Scientist: The target is the flagellar assembly factor FliW from Mesoaciditogaceae: MIFETKIGSYDIKEESIFKFAEGIPGFENLKRFAVLSRADTEPIKWFVSLEDKNVALPIIDPWLIFKDYSFTLNEEMLKRIENPKRENVLIFCVIDLHRPNVTVNLMAPIVINIEKGIGSQIIVEGTKYTSRHSVKV

The starting nanobody, numbered sequentially rather than by an antibody scheme, is: QVQLVESGGGLVQAGGSLRLSCGASGTTFSLNDLGWYRQASGKQRELVASITRDGSTEYADSVKGRFTISRDNAKNTVYLQMNSLKPEDTAVYYCKAILILRGIKLEYWGQGTQVTVSS

Structure prediction before any mutation:
């Protein structure tokens, strides 16, 4: 299916579409997102709204930059995404590419159950992570 | 979907015994740290016993010597043998499985099974 997004028109496959039942913080009314790859921005991916073409967030696998990144997905968080099997859990963090300081929101990972096509952006607690964690490279 | 299911709860007289079982689908217990927790009415959920993937065990002081946690990885099952039961052991008992994925702890919980110990 072809969709207009902030980063262009894409033929978006169903397996790349994820339902966020409560949206994400700051966009609680947007419930359907896609994860898109562009060769010119790899390894950065794009978290795009299918409901508001002005909303697209650059995202990254946080372990590409922060090898020791860790947190707990508790009972409530896992139930919200239907208790995915290990192989069906996908994690991204929003990256802010504004020069001169690139930052990653390690406090609020996006967690996706790829089998059910659902996700949630959660706030991790009891950690040292911030919403604007600096990238040194 | 990962699902944990407890069984073996019920009503028992003080001094009696029960064996709880927890089976799982969607996760392989040999890769998990496992535990039993309980929640009495009006109380917070508390650890009863835990067993690591490599077999190390830990018990709450209130149950030491009376309760035994064990695992059977071939049956994908964890057990809690409860002996010398007391009325204060009355609670809903929950199974917990912990899996680490890339440094992330995934904490799966069962629905719970009621244990009631009458005097």
């Amino acid at each position: 299916m072809i969709f207009e997004t902030k980063i262009g028109s894409y033929d978006i496959k169903e397996e790349s579409i994820f339902k966020f039942a409560e949206g994400i913080p700051g966009f609680e009314n947007l419930k359907r997102f896609a994860v898109l790859s562009r060769a010119d921005t790899e390894p950065i991916k794009w978290f795009v709204s299918l409901e508001d073409k002005n909303v697209a967030l650059p995202i990254i696998d946080p372990w590409l930059i922060f090898k020791d990144y860790s947190f707990t997905l508790n009972e409530e968080m896992l139930k919200r995404i239907e208790n995915p099997k290990r192989e069906n859990v996908l994690i991204f963090c929003v990256i802010d590419l504004h020069r001169p300081n690139v930052t990653v929101n390690l406090m609020a990972p996006i967690v996706i159950n790829i089998e059910k096509g659902i996700g949630s952006q959660i706030i991790v607690e009891g950690t040292k992570y911030t919403s604007r964690h600096s990238v040194k490279v | 979907q990962v699902q944990l299911v407890e069984s073996g709860g019920g009503l028992v007289q003080a001094g009696g015994s029960l064996r709880l079982s927890c089976g799982a689908s969607g996760t392989t217990f040999s890769l998990n740290d496992l535990g039993w927790y309980r929640q009495a009415s009006g109380k917070q959920r508390e650890l009863v016993a835990s067993i690591t993937r490599d077999g190390s065990t830990e018990y709450a002081d209130s149950v030491k010597g009376r309760f035994t946690i064990s695992r059977d990885n071939a049956k994908n099952t964890v057990y809690l043998q409860m002996n010398s039961l007391k009325p204060e052991d009355t609670a809903v008992y929950y199974c917990k499985a912990i899996l680490i994925l890339r440094g992330i702890k995934l904490e799966y919980w069962g629905q719970g099974t009621q244990v009631t110990v009458s005097s």

Colleague: All structures and binding changes here are computed predictions, not observations.

Scientist: What does glutamate in place of the binder's Phe29 do?

Colleague: Phe29, in the CDR1 loop, has no consistent contact with FliW. The variant is predicted to bind better and becomes the best design so far. Glu29 forms a salt bridge with the target's Arg86, which also gains a hydrogen bond from the binder's Ile100 backbone and packing from its Leu106. The negative charge may hold Arg86 against these CDR3 residues.

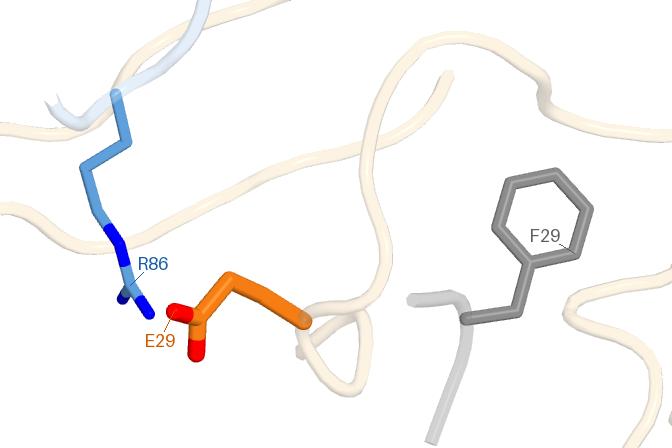
Glutamate (orange) in place of Phe29 (gray), with the target's Arg86 (blue). Each close-up shows one of several predicted models, with close polar atoms joined by dashes; the text counts only contacts that most of the models share.

Scientist: Keeping Glu29, what about threonine in place of Arg102?

Colleague: This CDR3 arginine forms a salt bridge with the target's Asp61 and meets its Trp63 through packing and a backbone hydrogen bond. Computed binding goes down sharply. Thr102 keeps none of those contacts, probably because it is short and uncharged, and a new backbone bond between binder Gly103 and target Phe71 does not compensate.

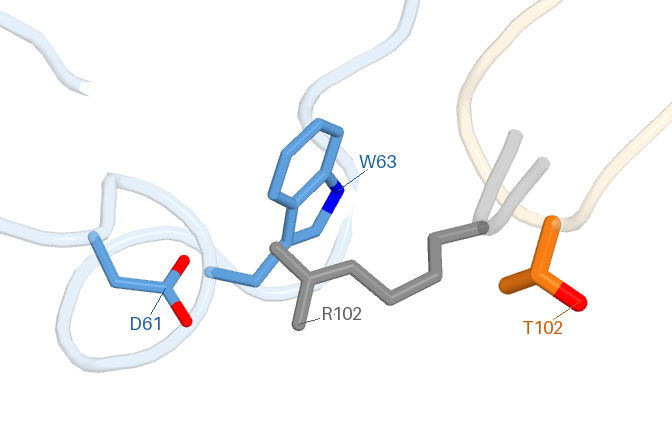
Threonine in place of Arg102, with target Asp61 and Trp63.

Scientist: And threonine in place of Tyr108, further along CDR3?

Colleague: Tyr108 rests against the target's Leu78 and Asn83 and hydrogen-bonds to its Pro84 backbone. The substitution is predicted to be very harmful, and the binder cannot be placed reliably. Threonine has a hydroxyl too, but presumably lacks the ring's reach and packing surface.

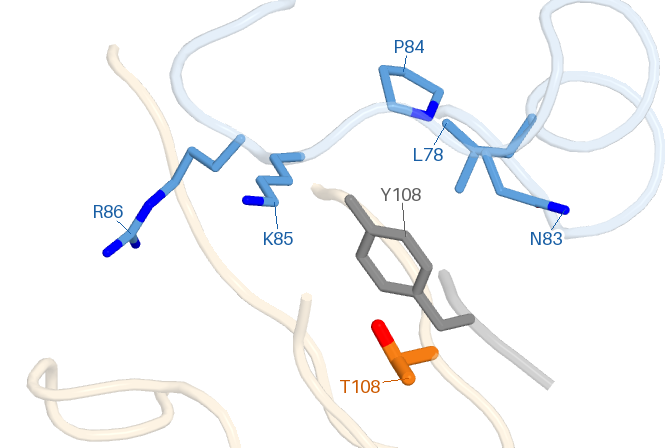
Threonine in place of Tyr108, with target Leu78, Asn83 and Pro84.

Scientist: How does alanine in place of Glu107 fare?

Colleague: Glu107, in CDR3, lies against the target's Thr72 and pairs backbone to backbone with its Leu73. This variant is predicted to bind worse. The backbone hydrogen bond survives, but the Thr72 packing goes, suggesting that the side chain contributes too.

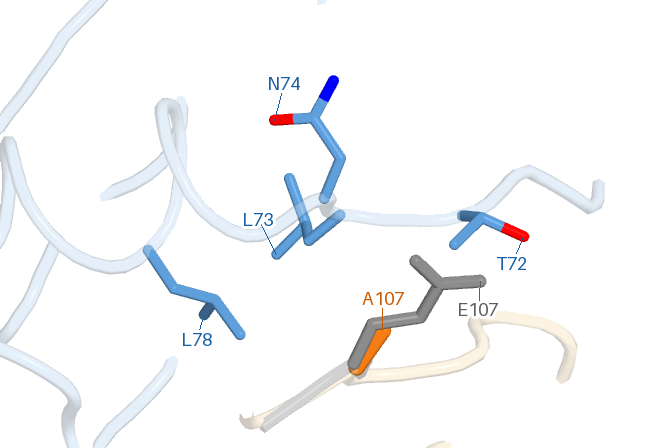
Alanine in place of Glu107, with target Thr72 and Leu73.

Scientist: What happens with phenylalanine in place of Ile104?

Colleague: Ile104 extends from CDR3 into a hydrophobic patch formed by the target's Trp63, Phe71, Leu73 and Ile91. Computed binding drops a long way. The ring touches all of these and the target's Val89, but the binder's Leu101 loses Val89, and its Glu29 sits near the target's similarly charged Glu87. The extra bulk may shift the surrounding fit.

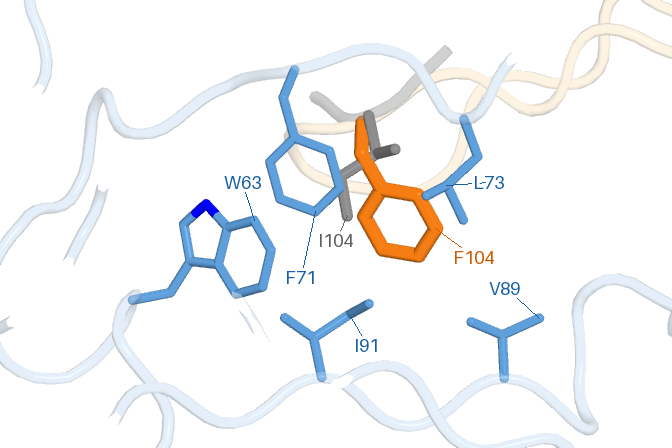
Phenylalanine in place of Ile104, with target Trp63, Phe71, Leu73, Val89 and Ile91.

Scientist: What about isoleucine in place of Gly103?

Colleague: This CDR3 glycine only grazes the target's Tyr69, Ser70 and Phe71. The variant is predicted to bind far worse, and no dependable complex emerges. Possibly a side chain that branches right beside the backbone distorts the loop.

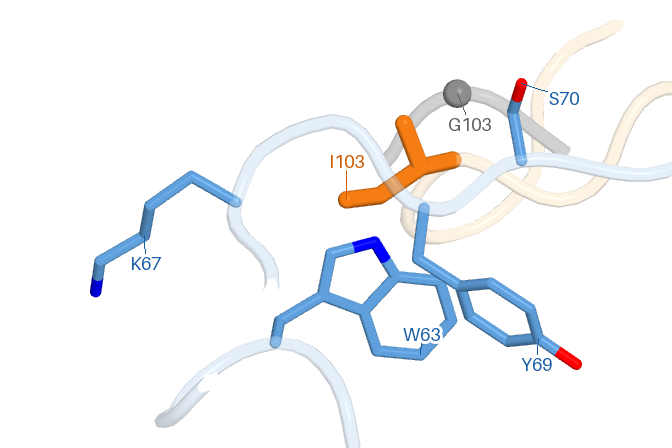
Isoleucine in place of Gly103, with target Tyr69 and Ser70.

Scientist: And arginine in place of Gly103?

Colleague: Compared with glycine and its glancing contacts, computed binding is about unchanged, so glycine stays. Arg103 lies against the target's Asp68 and Ser70. There seems to be room for a long, flexible side chain, though little to gain.

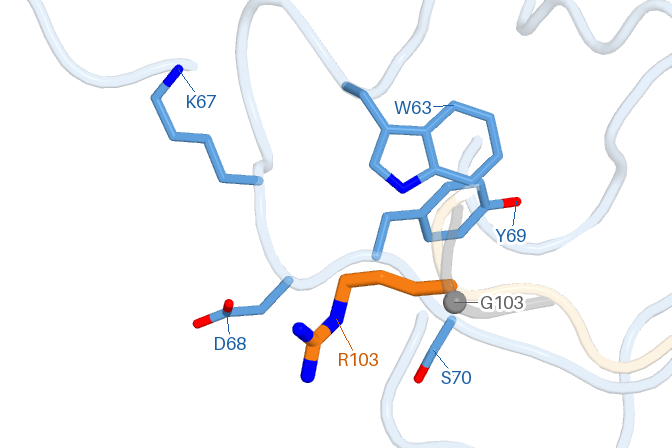
Arginine in place of Gly103, with target Asp68 and Ser70.

Scientist: What does glycine in place of Ile104 do?

Colleague: It removes the side chain that meets the target's hydrophobic patch, and is predicted to be very harmful. The binder's position becomes uncertain. Lost nonpolar packing and a floppier loop could both contribute.

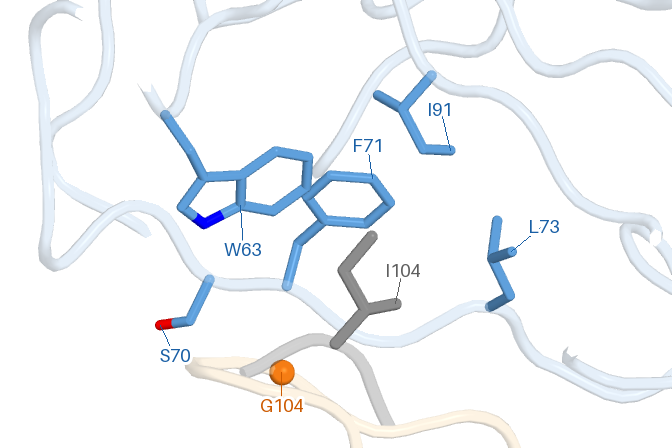
Glycine in place of Ile104, overlaid on the earlier pose, with target Trp63, Phe71, Leu73 and Ile91.

Scientist: And threonine in place of Ile104?

Colleague: Against isoleucine on that same patch, this variant is predicted to bind much worse, without a trustworthy bound structure. Threonine branches similarly but is smaller and polar, and its hydroxyl is probably costly to bury there.

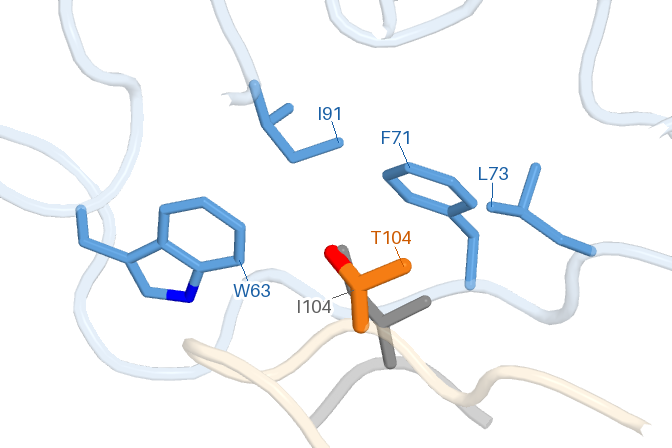
Threonine in place of Ile104, with target Trp63, Phe71, Leu73 and Ile91.

Scientist: How about leucine in place of Glu107?

Colleague: The glutamate touches the target's Thr72 and bonds through its backbone to Leu73. Computed binding goes down steeply. Leucine keeps both contacts and adds the target's Asn74, while binder Gln1 loses target Asn83. These contacts hardly explain such a loss, though together with alanine the result suggests a preference for a polar or charged residue.

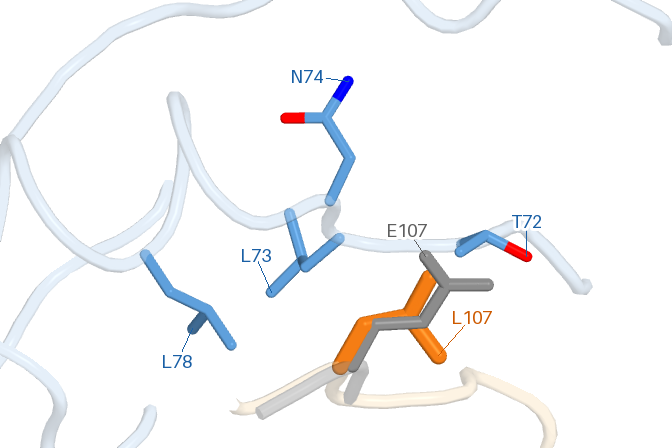
Leucine in place of Glu107, with target Thr72, Leu73 and Asn74.

Scientist: What comes of isoleucine in place of Leu101?

Colleague: Leu101, in CDR3, leans on the target's Arg86 and Val89. The substitution is predicted to be strongly harmful. Ile101 retains only Arg86. Elsewhere, the binder's Leu106 and Gln1 lose the target's Arg86 and Asn83 respectively, and its Glu29 nears target Glu87. Branching closer to the backbone may strain the loop.

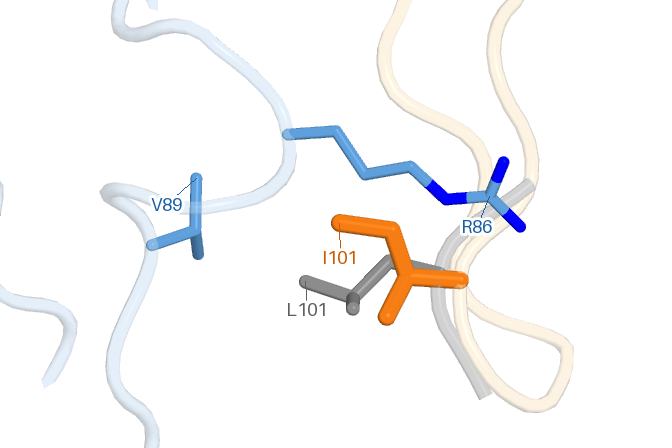
Isoleucine in place of Leu101, with target Arg86 and Val89.

Scientist: And asparagine in place of Gly103?

Colleague: Glycine merely brushes the target from Tyr69 to Phe71. The substitution is predicted to be harmless but no improvement, and is not kept. Asn103 hydrogen-bonds to the target's Lys67 backbone and meets its Ser70 through packing and a backbone bond. These bonds may only replace ones made with water.

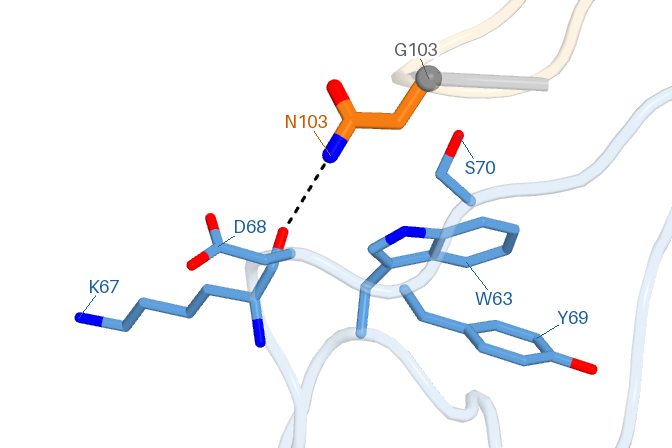
Asparagine in place of Gly103, with target Lys67 and Ser70.

Scientist: What about glutamine in place of Tyr108?

Colleague: The tyrosine spans the target's Leu78, Asn83 and Pro84. This variant is predicted to bind far worse, and its placement is unreliable. Glutamine can donate a hydrogen bond, as threonine can, so the missing aromatic ring is the likely problem for both.

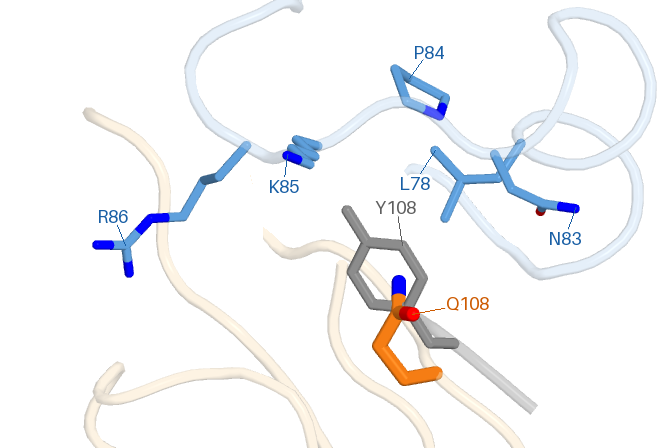
Glutamine in place of Tyr108, with target Leu78, Asn83 and Pro84.

Scientist: How does leucine in place of Arg102 fare?

Colleague: The arginine engages the target's Asp61 and Trp63. Computed binding falls heavily, leaving no credible complex to inspect. Leucine, like threonine, cannot pair with aspartate, so charge and reach may both matter.

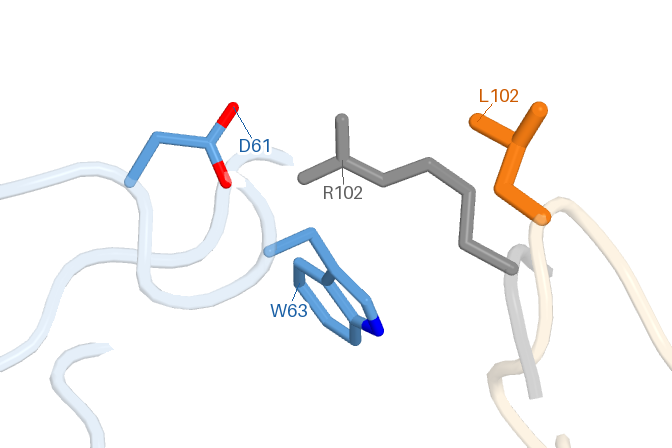
Leucine in place of Arg102, overlaid on the earlier pose, with target Asp61 and Trp63.

Scientist: And alanine in place of Leu101?

Colleague: The leucine contacts the target's Arg86 and Val89. Computed binding goes up, and Ala101 joins Glu29 in the best design so far. Ala101 touches Arg86, which now hydrogen-bonds to the binder's backbone at positions 101 and 102 instead of 100. The gain comes despite Arg86 losing its Glu29 salt bridge and lying near the binder's positive Arg102. A small side chain may give Arg86 better access to the backbone. Both alanine and isoleucine lose Val89, so that loss alone cannot explain isoleucine's result.

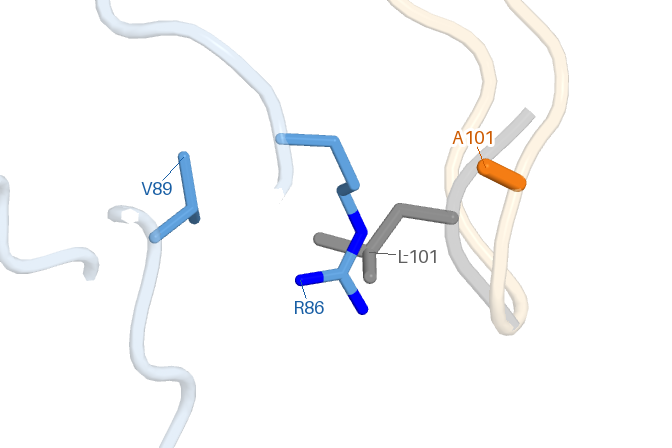
Alanine in place of Leu101, with target Arg86 and Val89.

Scientist: From that design, what does valine in place of Ile104 do?

Colleague: Ile104 now touches the target's Arg86 as well as the hydrophobic patch. The variant is predicted to bind about equally well, and isoleucine stays. Valine keeps the target's Trp63, Phe71 and Leu73 but misses Arg86 and Ile91, suggesting that the retained nonpolar contacts matter most.

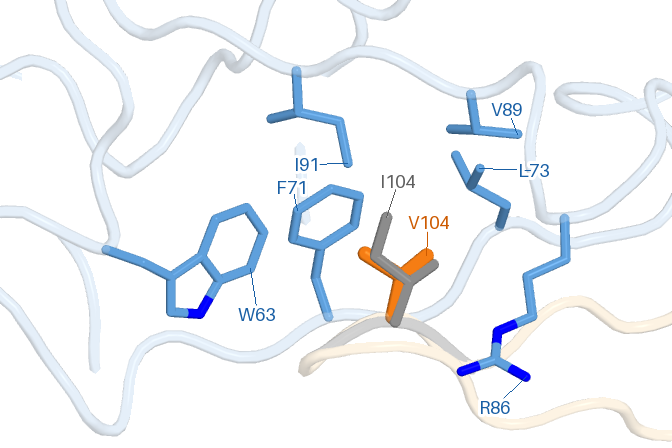
Valine in place of Ile104, with target Trp63, Phe71, Leu73, Arg86 and Ile91.

Scientist: And glycine in place of Ile104, with Ala101 present?

Colleague: This removes the side chain touching both the patch and the target's Arg86. It is again predicted to be very harmful, with no reliable bound arrangement. The loop apparently still needs its hydrophobic anchor.

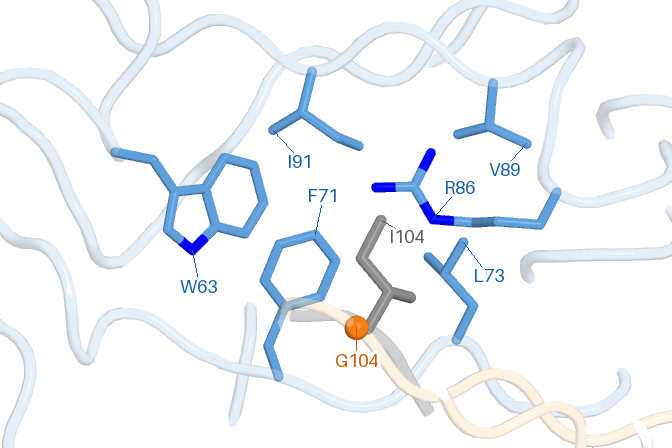
Glycine in place of Ile104, overlaid on the earlier pose, with target Trp63, Phe71, Leu73 and Arg86.

Scientist: What about lysine in place of Asn32?

Colleague: Asn32, in CDR1, makes no lasting contact with FliW. The variant is predicted to bind much worse. Lys32 makes none either, yet the binder's Ala101 and Arg102 lose their backbone bonds to target Arg86. Arg102 returns to the target's Asp61 and Trp63, and binder Glu29 nears target Glu87. The effect seems indirect, and the contacts leave its cause unclear.

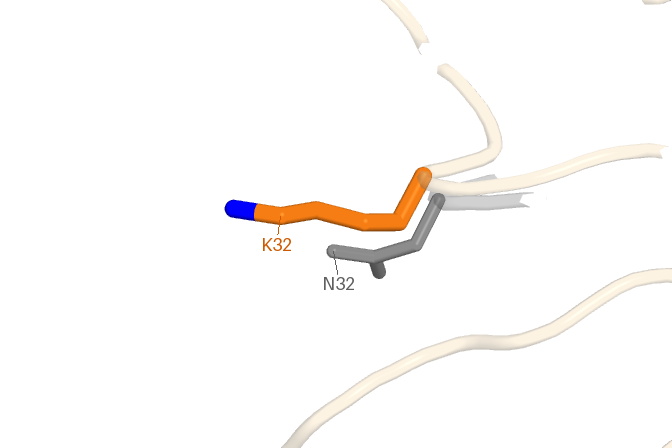
Lysine in place of Asn32, with no target residue close enough to show.

Scientist: Which design is best overall?

Colleague: The one with glutamate in place of Phe29 and alanine in place of Leu101, predicted to bind far better than the start, with a confidently modelled interface: QVQLVESGGGLVQAGGSLRLSCGASGTTESLNDLGWYRQASGKQRELVASITRDGSTEYADSVKGRFTISRDNAKNTVYLQMNSLKPEDTAVYYCKAILIARGIKLEYWGQGTQVTVSS

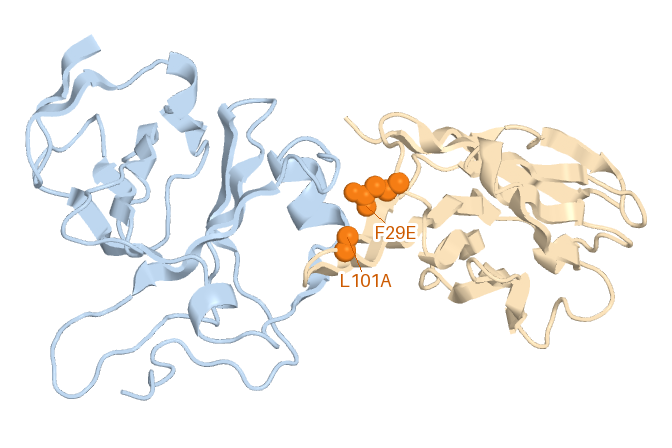
The final complex, with FliW pale blue, the binder pale orange, and its Glu29 and Ala101 side chains as orange spheres.

Scientist: So what does this target want from a binder?

Colleague: The predictions favor a CDR3 whose backbone, at positions 103, 105 and 107, pairs with the target's Phe71 and Leu73. They favor isoleucine or valine at 104 for the hydrophobic patch, tyrosine at 108 against the target's Leu78 and Asn83, and glutamate at 107 beside its Thr72. Near target Arg86, they prefer a small alanine at 101. Glu29 and Arg102 are also preferred in the binder, although both were compared only before Ala101, and neither keeps its salt bridge in the final model. The framework adds untested contacts, with Gln1 and Val2 on the target's loop around Asn83, and Arg45 and Trp109 on its Glu75.

In the binder, the predictions disfavor isoleucine at 101 or 103, though 103 accepts arginine or asparagine. They also argue against glycine, threonine or phenylalanine at 104, alanine or leucine at 107, threonine or leucine at 102, lysine at 32, and giving up the ring at 108.